# A Nanobody Against a MarR Family Regulator

## The starting interface

The starting design is a 122-residue nanobody that lays its third binding loop, CDR3, across the helices of a MarR family winged helix-turn-helix transcriptional regulator from Paracoccaceae. All structures and outcomes here are computed, and no experiment backs any statement about binding.

Target sequence: MKQDTDRLGLLLHDAARAVRKRFEARTSHLGLSTAQWRLLAQLSREPRATQARLADLLDIEPISVSRLIDRMEQGGWVRREADPCDRRARLVVPTQKTLDAYAGITAIADEVYAEALQGIDPARRADLVTMLRTIATNLDVPASGECPHQTSKASR

Starting nanobody: QVQLVESGGGSVQPGGSLRLSCVVSGYISDIPIIGWFRQVPGKGLEWVSGIIRKSGTTYYADSVKGRFTISQDNAKNTVYLQMNSLKPEDTAMYYCAAIVYEPDDFIPYAYWGKGTQVTVSS

Co-folded model of the target and the binder:
């Protein structure tokens, strides 16, 4: 029993690392830097944003975001459009290339998990997910509002 | 936490129509995209359509443009996929997903429904 728990942290770390590494290998063809990814992730939340808005969201200087957007426009990831409410403002919008990448990244993540779970039947996969959620719940520090009486009840 | 329940699948003849529903429950304020994916057994997931909930912006795969329409009813926390002019190649299990792309995370995370079967056959 002690030897099983002694290796638990290593197993969790190694499994998470292996999944992440496979995902990175499967998405490497996109050629996105960390900065470029951060901008695309913000556009997934706000798909028509000014450069000033993006600079604020990314917490970087306006000239730095302007250079980043220039590179991403040259790469076909984004385009600039005139703001219909303010003709002097330009909106940064994702291209179809970016929309395809969002979908492809999501599908790749699903495929990586399917590969990782190979050899584990569906009932055991459900058990694994439940056990991982239980571990996370047991170690999660309760937010304000959890009462000591409720933590002692069997219906937990 | 976030749960998605699809409904509206079934069998229909070619040229027919179906309307899929995806009811989203749980905390949803930070989920940027609700999407529909489909899978034929033995093949990978194919993206079908997506909607950004805050803006209502919609996206479609080329294979379904002009035939499928995604929409939402925020009062009911429901996303719909109206599928018209259905073809045998549209036969698949259809999944609704709530997808989050975090700027500082590398792997997107998604909440998946259990799926609803669509079968188009004569």
């Amino acid at each position: 029993m002690k030897q099983d728990t002694d290796r638990l942290g290593l197993l969790l770390h190694d499994a998470a690392r292996a999944v992440r590494k496979r995902f990175e290998a499967r998405t490497s063809h996109l050629g996105l830097s960390t900065a470029q990814w951060r901008l695309l992730a913000q556009l997934s939340r706000e798909p028509r944003a000014t450069q000033a808005r993006l600079a604020d969201l990314l917490d970087i200087e306006p000239i730095s975001v302007s250079r980043l957007i220039d590179r991403m426009e040259q790469g076909g990831w984004v385009r600039r459009e005139a703001d219909p409410c303010d003709r002097r403002a330009r909106l940064v919008v994702p291209t179809q290339k970016t929309l395809d990448a969002y979908a492809g990244i999501t599908a790749i993540a699903d495929e990586v998990y399917a590969e990782a779970l190979q050899g584990i039947d569906p009932a055991r996969r459900a058990d694994l997910v439940t056990m991982l959620r239980t571990i996370a719940t047991n170690l999660d520090v309760p937010a304000s509002g959890e009462c000591p009486h409720q933590t002692s009840k069997a219906s937990r | 936490q976030v749960q998605l329940v699809e409904s509206g699948g079934g069998s229909v003849q070619p040229g027919g129509s179906l309307r899929l529903s995806c009811v989203v429950s749980g905390y949803i304020s930070d989920i940027p995209i609700i999407g529909w994916f489909r899978q034929v057994p033995g093949k990978g997931l194919e993206w079908v359509s997506g909607i950004i909930r805050k803006s209502g912006t919609t996206y479609y795969a080329d294979s379904v443009k002009g035939r499928f329409t995604i929409s939402q009813d925020n009062a009911k926390n429901t996303v719909y996929l109206q599928m018209n002019s259905l073809k045998p190649e549209d036969t698949a299990m259809y999944y609704c997903a709530a997808i989050v792309y975090e700027p500082d995370d590398f792997i997107p995370y998604a909440y998946w429904g259990k799926g609803t079967q669509v079968t188009v056959s004569s």

Residues are numbered sequentially along each chain, without an antibody numbering scheme. In CDR3, the binder's Tyr101 sits among target Trp37, Ala41, Ser44, Tyr102 and Ile105, while its Glu102 and Asp104 form salt bridges with target Arg45 and Arg38. The loop continues through Phe106, Ile107 and Pro108, which gather around target Phe23. CDR1, CDR2 and several framework residues touch the neighboring surface.

Each step edits the baseline, the best design so far, and is judged against it.

## CDR3 and its flanking contacts

Step 1 is Pro103→Gly. Versus the baseline, this variant is probably the weaker binder. The CDR3 proline rests against target Arg38, Ala41 and Gln42, and with glycine the model finds no reliable binding arrangement. Glycine removes the ring and frees the backbone between the two salt-bridging residues, so the cost may lie in both packing and loop shape.

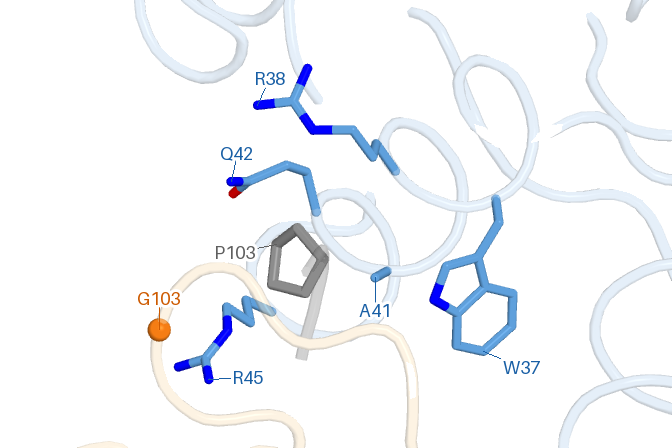
Pro103→Gly is overlaid on the baseline pose near target Arg38, Ala41 and Gln42, with the old side chain gray, the new one orange and target residues blue. Here and below, any dashes link polar atoms that lie close in one sampled model; some don't hold up in repeat predictions, and the text doesn't count them.

Step 2 is Pro32→Asp + Ile52→Glu. Modeling suggests that the binder loses much of its affinity. In the baseline, Pro32 of CDR1 lies against target Ser44 and Arg45, and Ile52 of CDR2 against target Pro47. The variant cannot be placed with confidence. An acid near arginine might seem attractive, but both edits put charge where nonpolar side chains were packing. Either could be responsible.

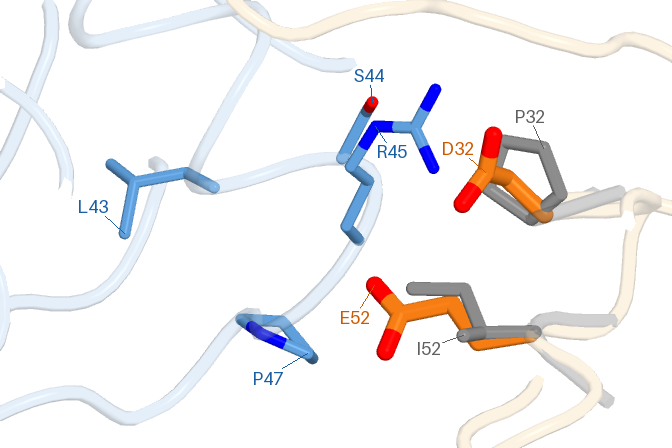
Pro32→Asp + Ile52→Glu is overlaid on the baseline pose near target Ser44, Arg45 and Pro47.

Step 3 is Tyr101→Glu + Asp105→Gly. According to the structural model, the pair sharply decreases binding. Tyr101 fills its largely nonpolar pocket and hydrogen-bonds to target Thr106 and the backbone of target Tyr102, while the backbone of the binder's Asp105 bonds to target Trp37. No dependable pose remains. Burying glutamate is plausibly costly, although glycine may also loosen the loop.

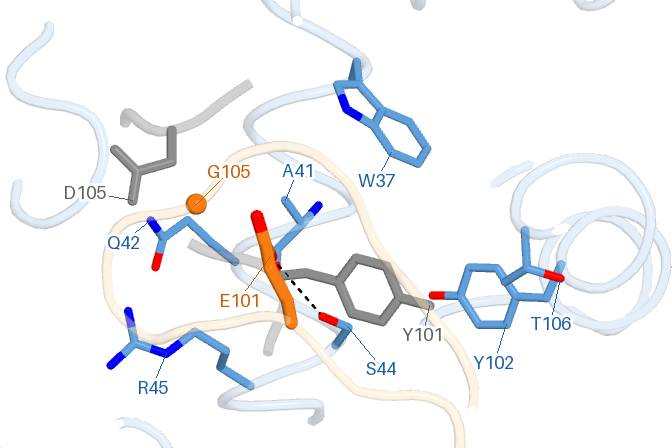
Tyr101→Glu + Asp105→Gly is shown with target Trp37, Ala41, Tyr102 and Thr106.

Step 4 is Pro108→Ile. The variant is probably a far weaker binder than the baseline. This CDR3 proline nestles against target Phe23 and Ile105, and its replacement leaves the docking uncertain. Isoleucine is also hydrophobic, which suggests that the position depends on proline's compact shape or its hold on the backbone.

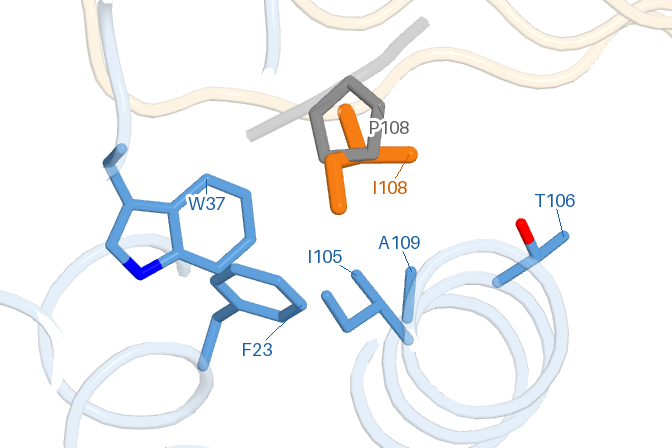
Pro108→Ile is shown with target Phe23 and Ile105.

Step 5 is Tyr59→Ala + Ile99→Lys. Modeling indicates a large loss of affinity. The binder's Tyr59, in CDR2, covers target Leu99, and its Ile99, in CDR3, meets target Thr106. The variant has no convincing placement. Alanine removes a broad packing surface and lysine brings charge to a close contact, but their effects cannot be separated.

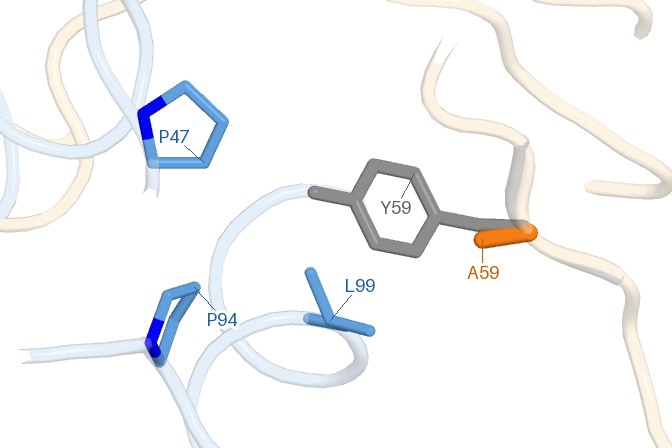
Tyr59→Ala is overlaid on the baseline pose near target Leu99.

Step 6 is Phe106→Ser. In the structural model, this edit greatly reduces binding. The CDR3 phenylalanine leans on target Phe23 and Glu24, whereas the serine variant settles into no trustworthy pose. A small polar side chain presumably offers too little nonpolar surface here and does little to hold the loop in shape.

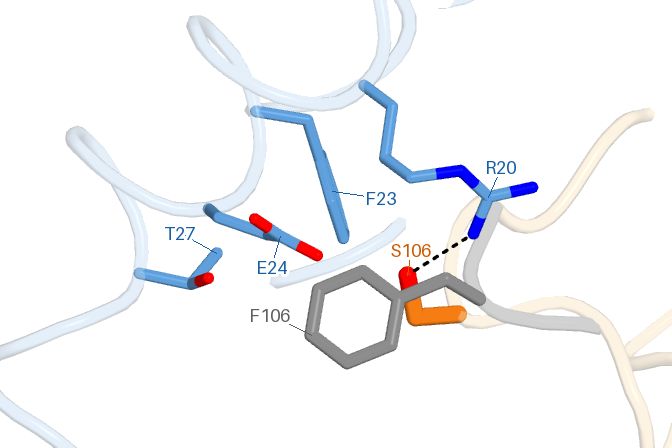
Phe106→Ser is shown with target Arg20, Phe23 and Glu24.

## Around the central pocket

Step 7 is Val100→Phe. Versus the baseline, the variant is probably the stronger binder. Both valine and phenylalanine at this CDR3 position only graze target Arg45, so the contacts do not explain the gain. Phe100 is carried forward into the new baseline.

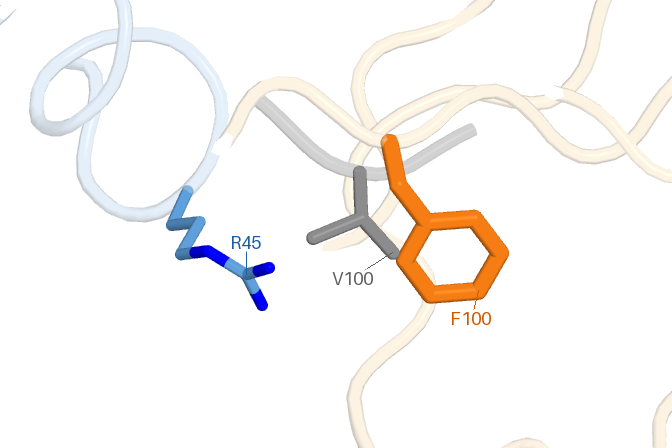
Val100→Phe is shown with target Arg45.

Step 8 is Tyr59→Asp + Asp104→Ala. Modeling suggests that affinity falls steeply, and the baseline stands. The edits remove the binder's ring from target Leu99 and the acid that pairs with target Arg38, and no reliable complex emerges. Aspartate is a poor partner for leucine and alanine cannot form a salt bridge, so either change could account for the result.

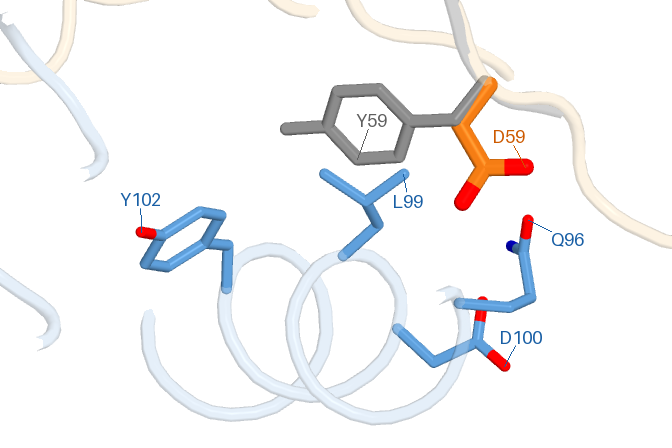
Tyr59→Asp is overlaid on the baseline pose near target Leu99, Asp100 and Tyr102.

Step 9 is Ile33→Glu + Tyr101→Pro. According to the model, binding decreases sharply. Ile33 of CDR1 and Tyr101 of CDR3 both touch target Tyr102 in the baseline, and the variant's position is unresolved. Glutamate brings charge to that aromatic surface, while proline shortens the reach into the pocket and constrains the backbone. Both may contribute.

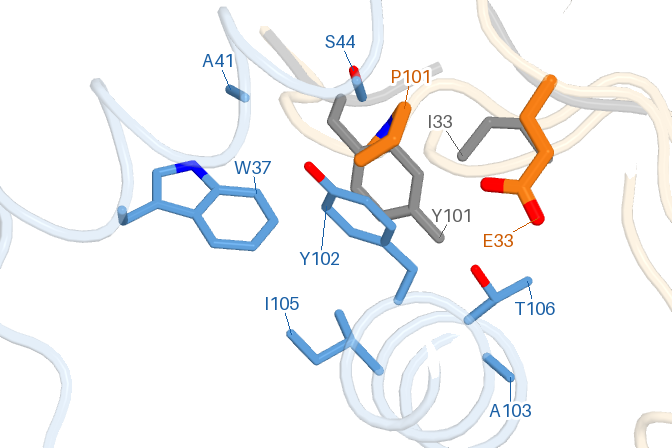
Ile33→Glu + Tyr101→Pro is overlaid on the baseline pose near target Trp37, Ala41 and Tyr102.

Step 10 is Ile33→Val + Tyr101→Gln. This variant is probably much weaker than the baseline. The same contacts around target Tyr102 are at stake, and again the model gives no secure pose. Valine only trims the isoleucine, so polar glutamine in the nonpolar pocket is the likelier cause, though this step does not isolate it.

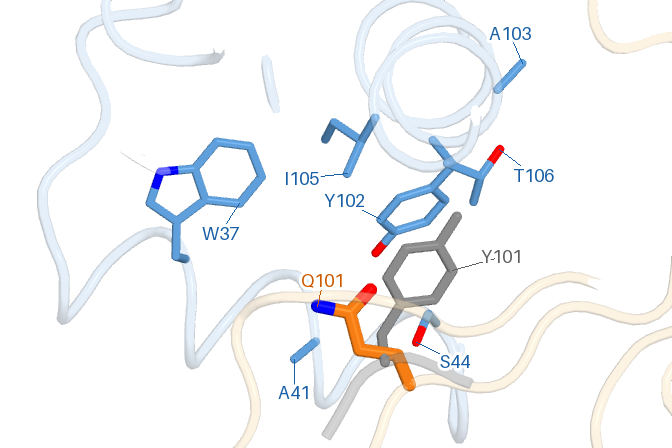
Tyr101→Gln is shown with target Trp37, Ala41, Tyr102 and Thr106.

Step 11 is Tyr101→Leu + Phe106→Pro. Modeling suggests that the binder gains affinity, and both edits enter the baseline. Leu101 keeps the packing against target Trp37, Ala41 and Tyr102. It gives up tyrosine's hydrogen bonds and the contact with target Ser44, but its backbone bonds to target Arg45. Pro106 meets target Arg20 instead of Phe23 and Glu24. Elsewhere, the binder's framework Phe37 gains contact with target Ala103 and Ala107, while its Pro32 leaves target Ser44 and its Ile107 leaves target Tyr113.

Neither edit can take the credit alone, but together they show that the model does not require an aromatic ring at either position. The pocket appears to favor hydrophobic bulk, and proline at binder position 106 may supply nonpolar surface and rigidity that serine lacks.

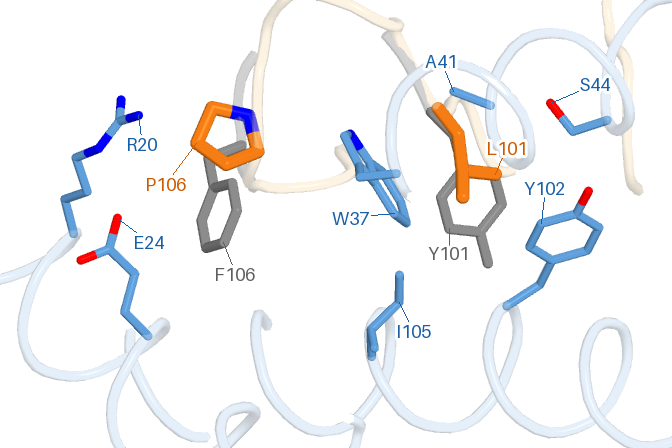
Tyr101→Leu + Phe106→Pro is shown with target Arg20, Trp37, Ala41 and Tyr102.

## The arginine face and the CDR2 patch

Step 12 is Ile28→Arg + Pro103→Ser. According to the structural model, the pair greatly decreases binding. Position 28 in CDR1 makes no lasting target contact with either side chain. Ser103 merely brushes target Arg38, Ala41 and Gln42, where proline packed, and the neighboring salt bridge from Asp104 to target Arg38 disappears. The binder's Phe37 and Ile52 also lose contact with target Ala107 and Leu99, respectively, although its Pro106 gains target Trp37. Taken with step 1, this suggests that Pro103 helps position the adjacent acid, though a contribution from Arg28 cannot be excluded.

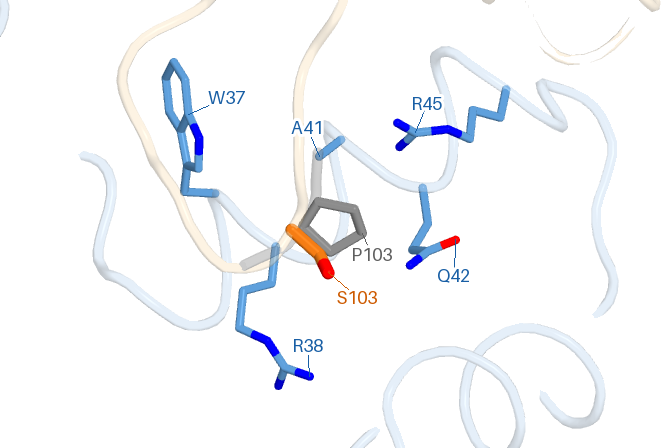
Pro103→Ser is shown with target Arg38, Ala41 and Gln42.

Step 13 is Asp104→Tyr + Tyr111→Gly. The variant is probably a far weaker binder than the baseline, and its pose is uncertain. Tyrosine cannot replace the charge that pairs Asp104 with target Arg38. The binder's Tyr111, also in CDR3, only skims target Ser144 and Gly145. The lost salt bridge is therefore the more obvious explanation, but glycine could also unsettle the base of the loop.

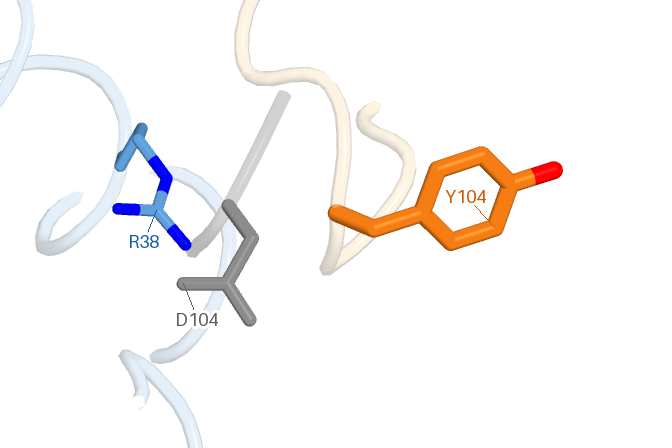
Asp104→Tyr is shown with target Arg38.

Step 14 is Ile52→Asn. Modeling points to a large drop in affinity. In this baseline the CDR2 isoleucine sits against target Pro47 and Leu99, and with asparagine no credible pose is found. The side chains are similar in size, so polarity is the likely problem, consistent with the glutamate tried here in step 2.

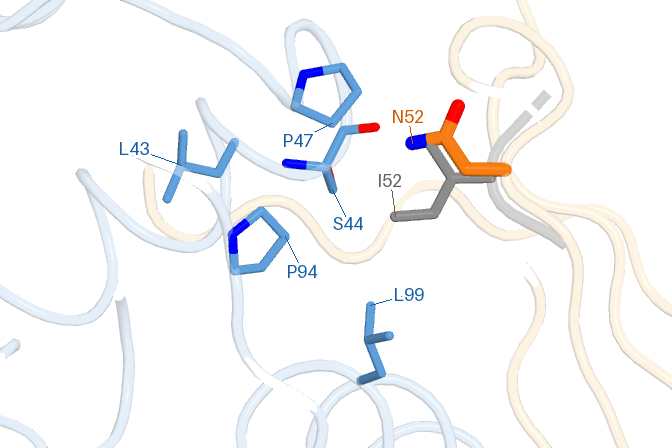
Ile52→Asn is overlaid on the baseline pose near target Pro47 and Leu99.

Step 15 is Tyr59→Phe. According to the structural model, the edit increases binding, and it joins the baseline. The ring still covers target Leu99, while the binder's Pro32 regains target Ser44 and its Ile52 reaches target Tyr102. Removing the hydroxyl may let this nonpolar patch settle more closely. That reading also fits the variants carrying alanine or aspartate here, both of which lacked the ring.

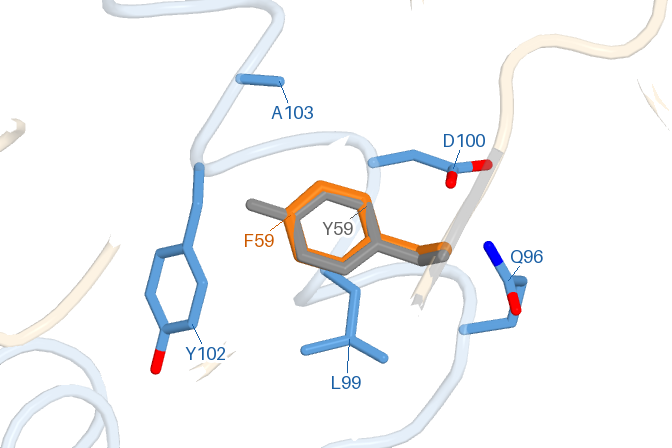
Tyr59→Phe is shown with target Leu99, Asp100 and Tyr102.

Step 16 is Leu101→Pro + Glu102→Leu. Versus the baseline, this variant is probably far weaker. The binder's Leu101 packs against target Ala41 and Tyr102, and its Glu102 pairs with target Arg45. The edits shorten the pocket side chain and remove that charge together, leaving no well-defined complex. Either loss could be decisive.

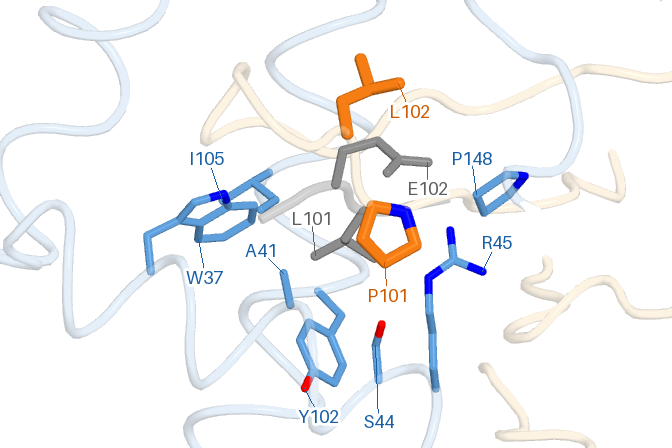
Leu101→Pro + Glu102→Leu is overlaid on the baseline pose near target Ala41, Arg45 and Tyr102.

Step 17 is Ser55→Thr. Modeling suggests that the binder retains about the same affinity, so serine stays. Both side chains at this CDR2 position touch target Pro47. The binder's Pro32 slips from target Ser44 and its Ile52 from target Tyr102, without a clear predicted cost, a reminder that individual contacts need not track the overall result.

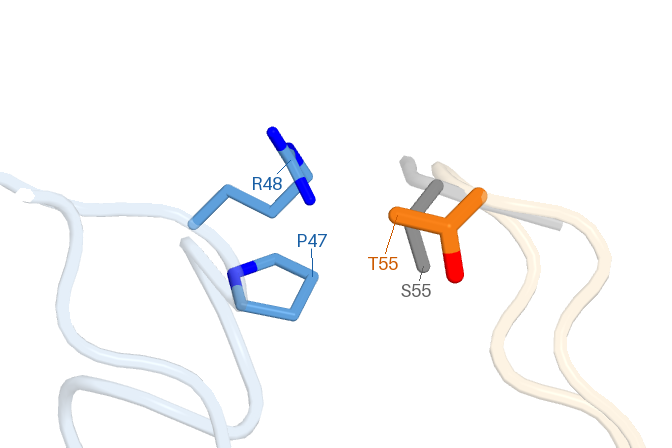
Ser55→Thr is shown with target Pro47 and Arg48.

## What the target favors

The best design carries Tyr59→Phe + Val100→Phe + Tyr101→Leu + Phe106→Pro. It has a confidently modeled interface and is predicted to bind far better than the starting nanobody.

Final nanobody: QVQLVESGGGSVQPGGSLRLSCVVSGYISDIPIIGWFRQVPGKGLEWVSGIIRKSGTTFYADSVKGRFTISQDNAKNTVYLQMNSLKPEDTAMYYCAAIFLEPDDPIPYAYWGKGTQVTVSS

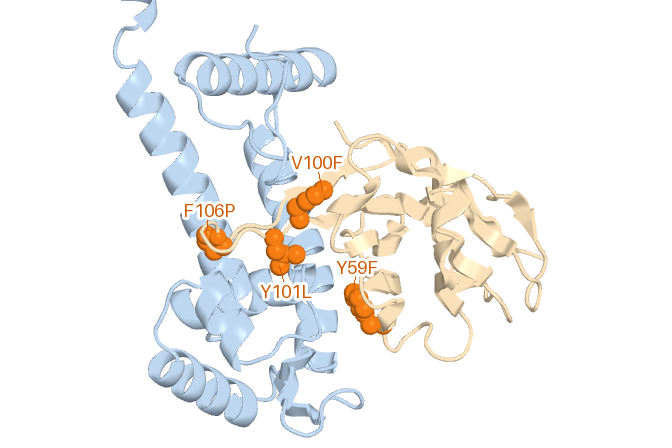
The whole final complex shows the target in pale blue, the binder in pale orange and the side chains that differ from the start as orange spheres.

The predictions favor a shaped, largely hydrophobic CDR3 with well-placed acids. Binder position 101 suits a substantial hydrophobic side chain, such as leucine, against target Ala41 and Tyr102. Glu102 and Asp104 pair with target Arg45 and Arg38, although these acids were only removed alongside other edits. The binder's Pro103 and Pro108 appear to matter for packing and loop shape. Position 106 accommodates phenylalanine or, together with Leu101, proline, which rests on target Trp37 in the final model. Phenylalanine is favored at binder position 100 for reasons the contacts leave open.

In CDR2, the predictions favor nonpolar cover for target Pro47 and Leu99, supplied by Ile52 and Phe59, while position 55 accepts serine or threonine. The binder's Ile107 and its framework Phe37, Leu45, Trp47 and Trp112 extend the interface but remain untested. The changes to avoid, on this computed evidence, are putting charged or polar side chains into the nonpolar contacts, removing the acids that face the target's arginines, and replacing the prolines at binder positions 103 and 108.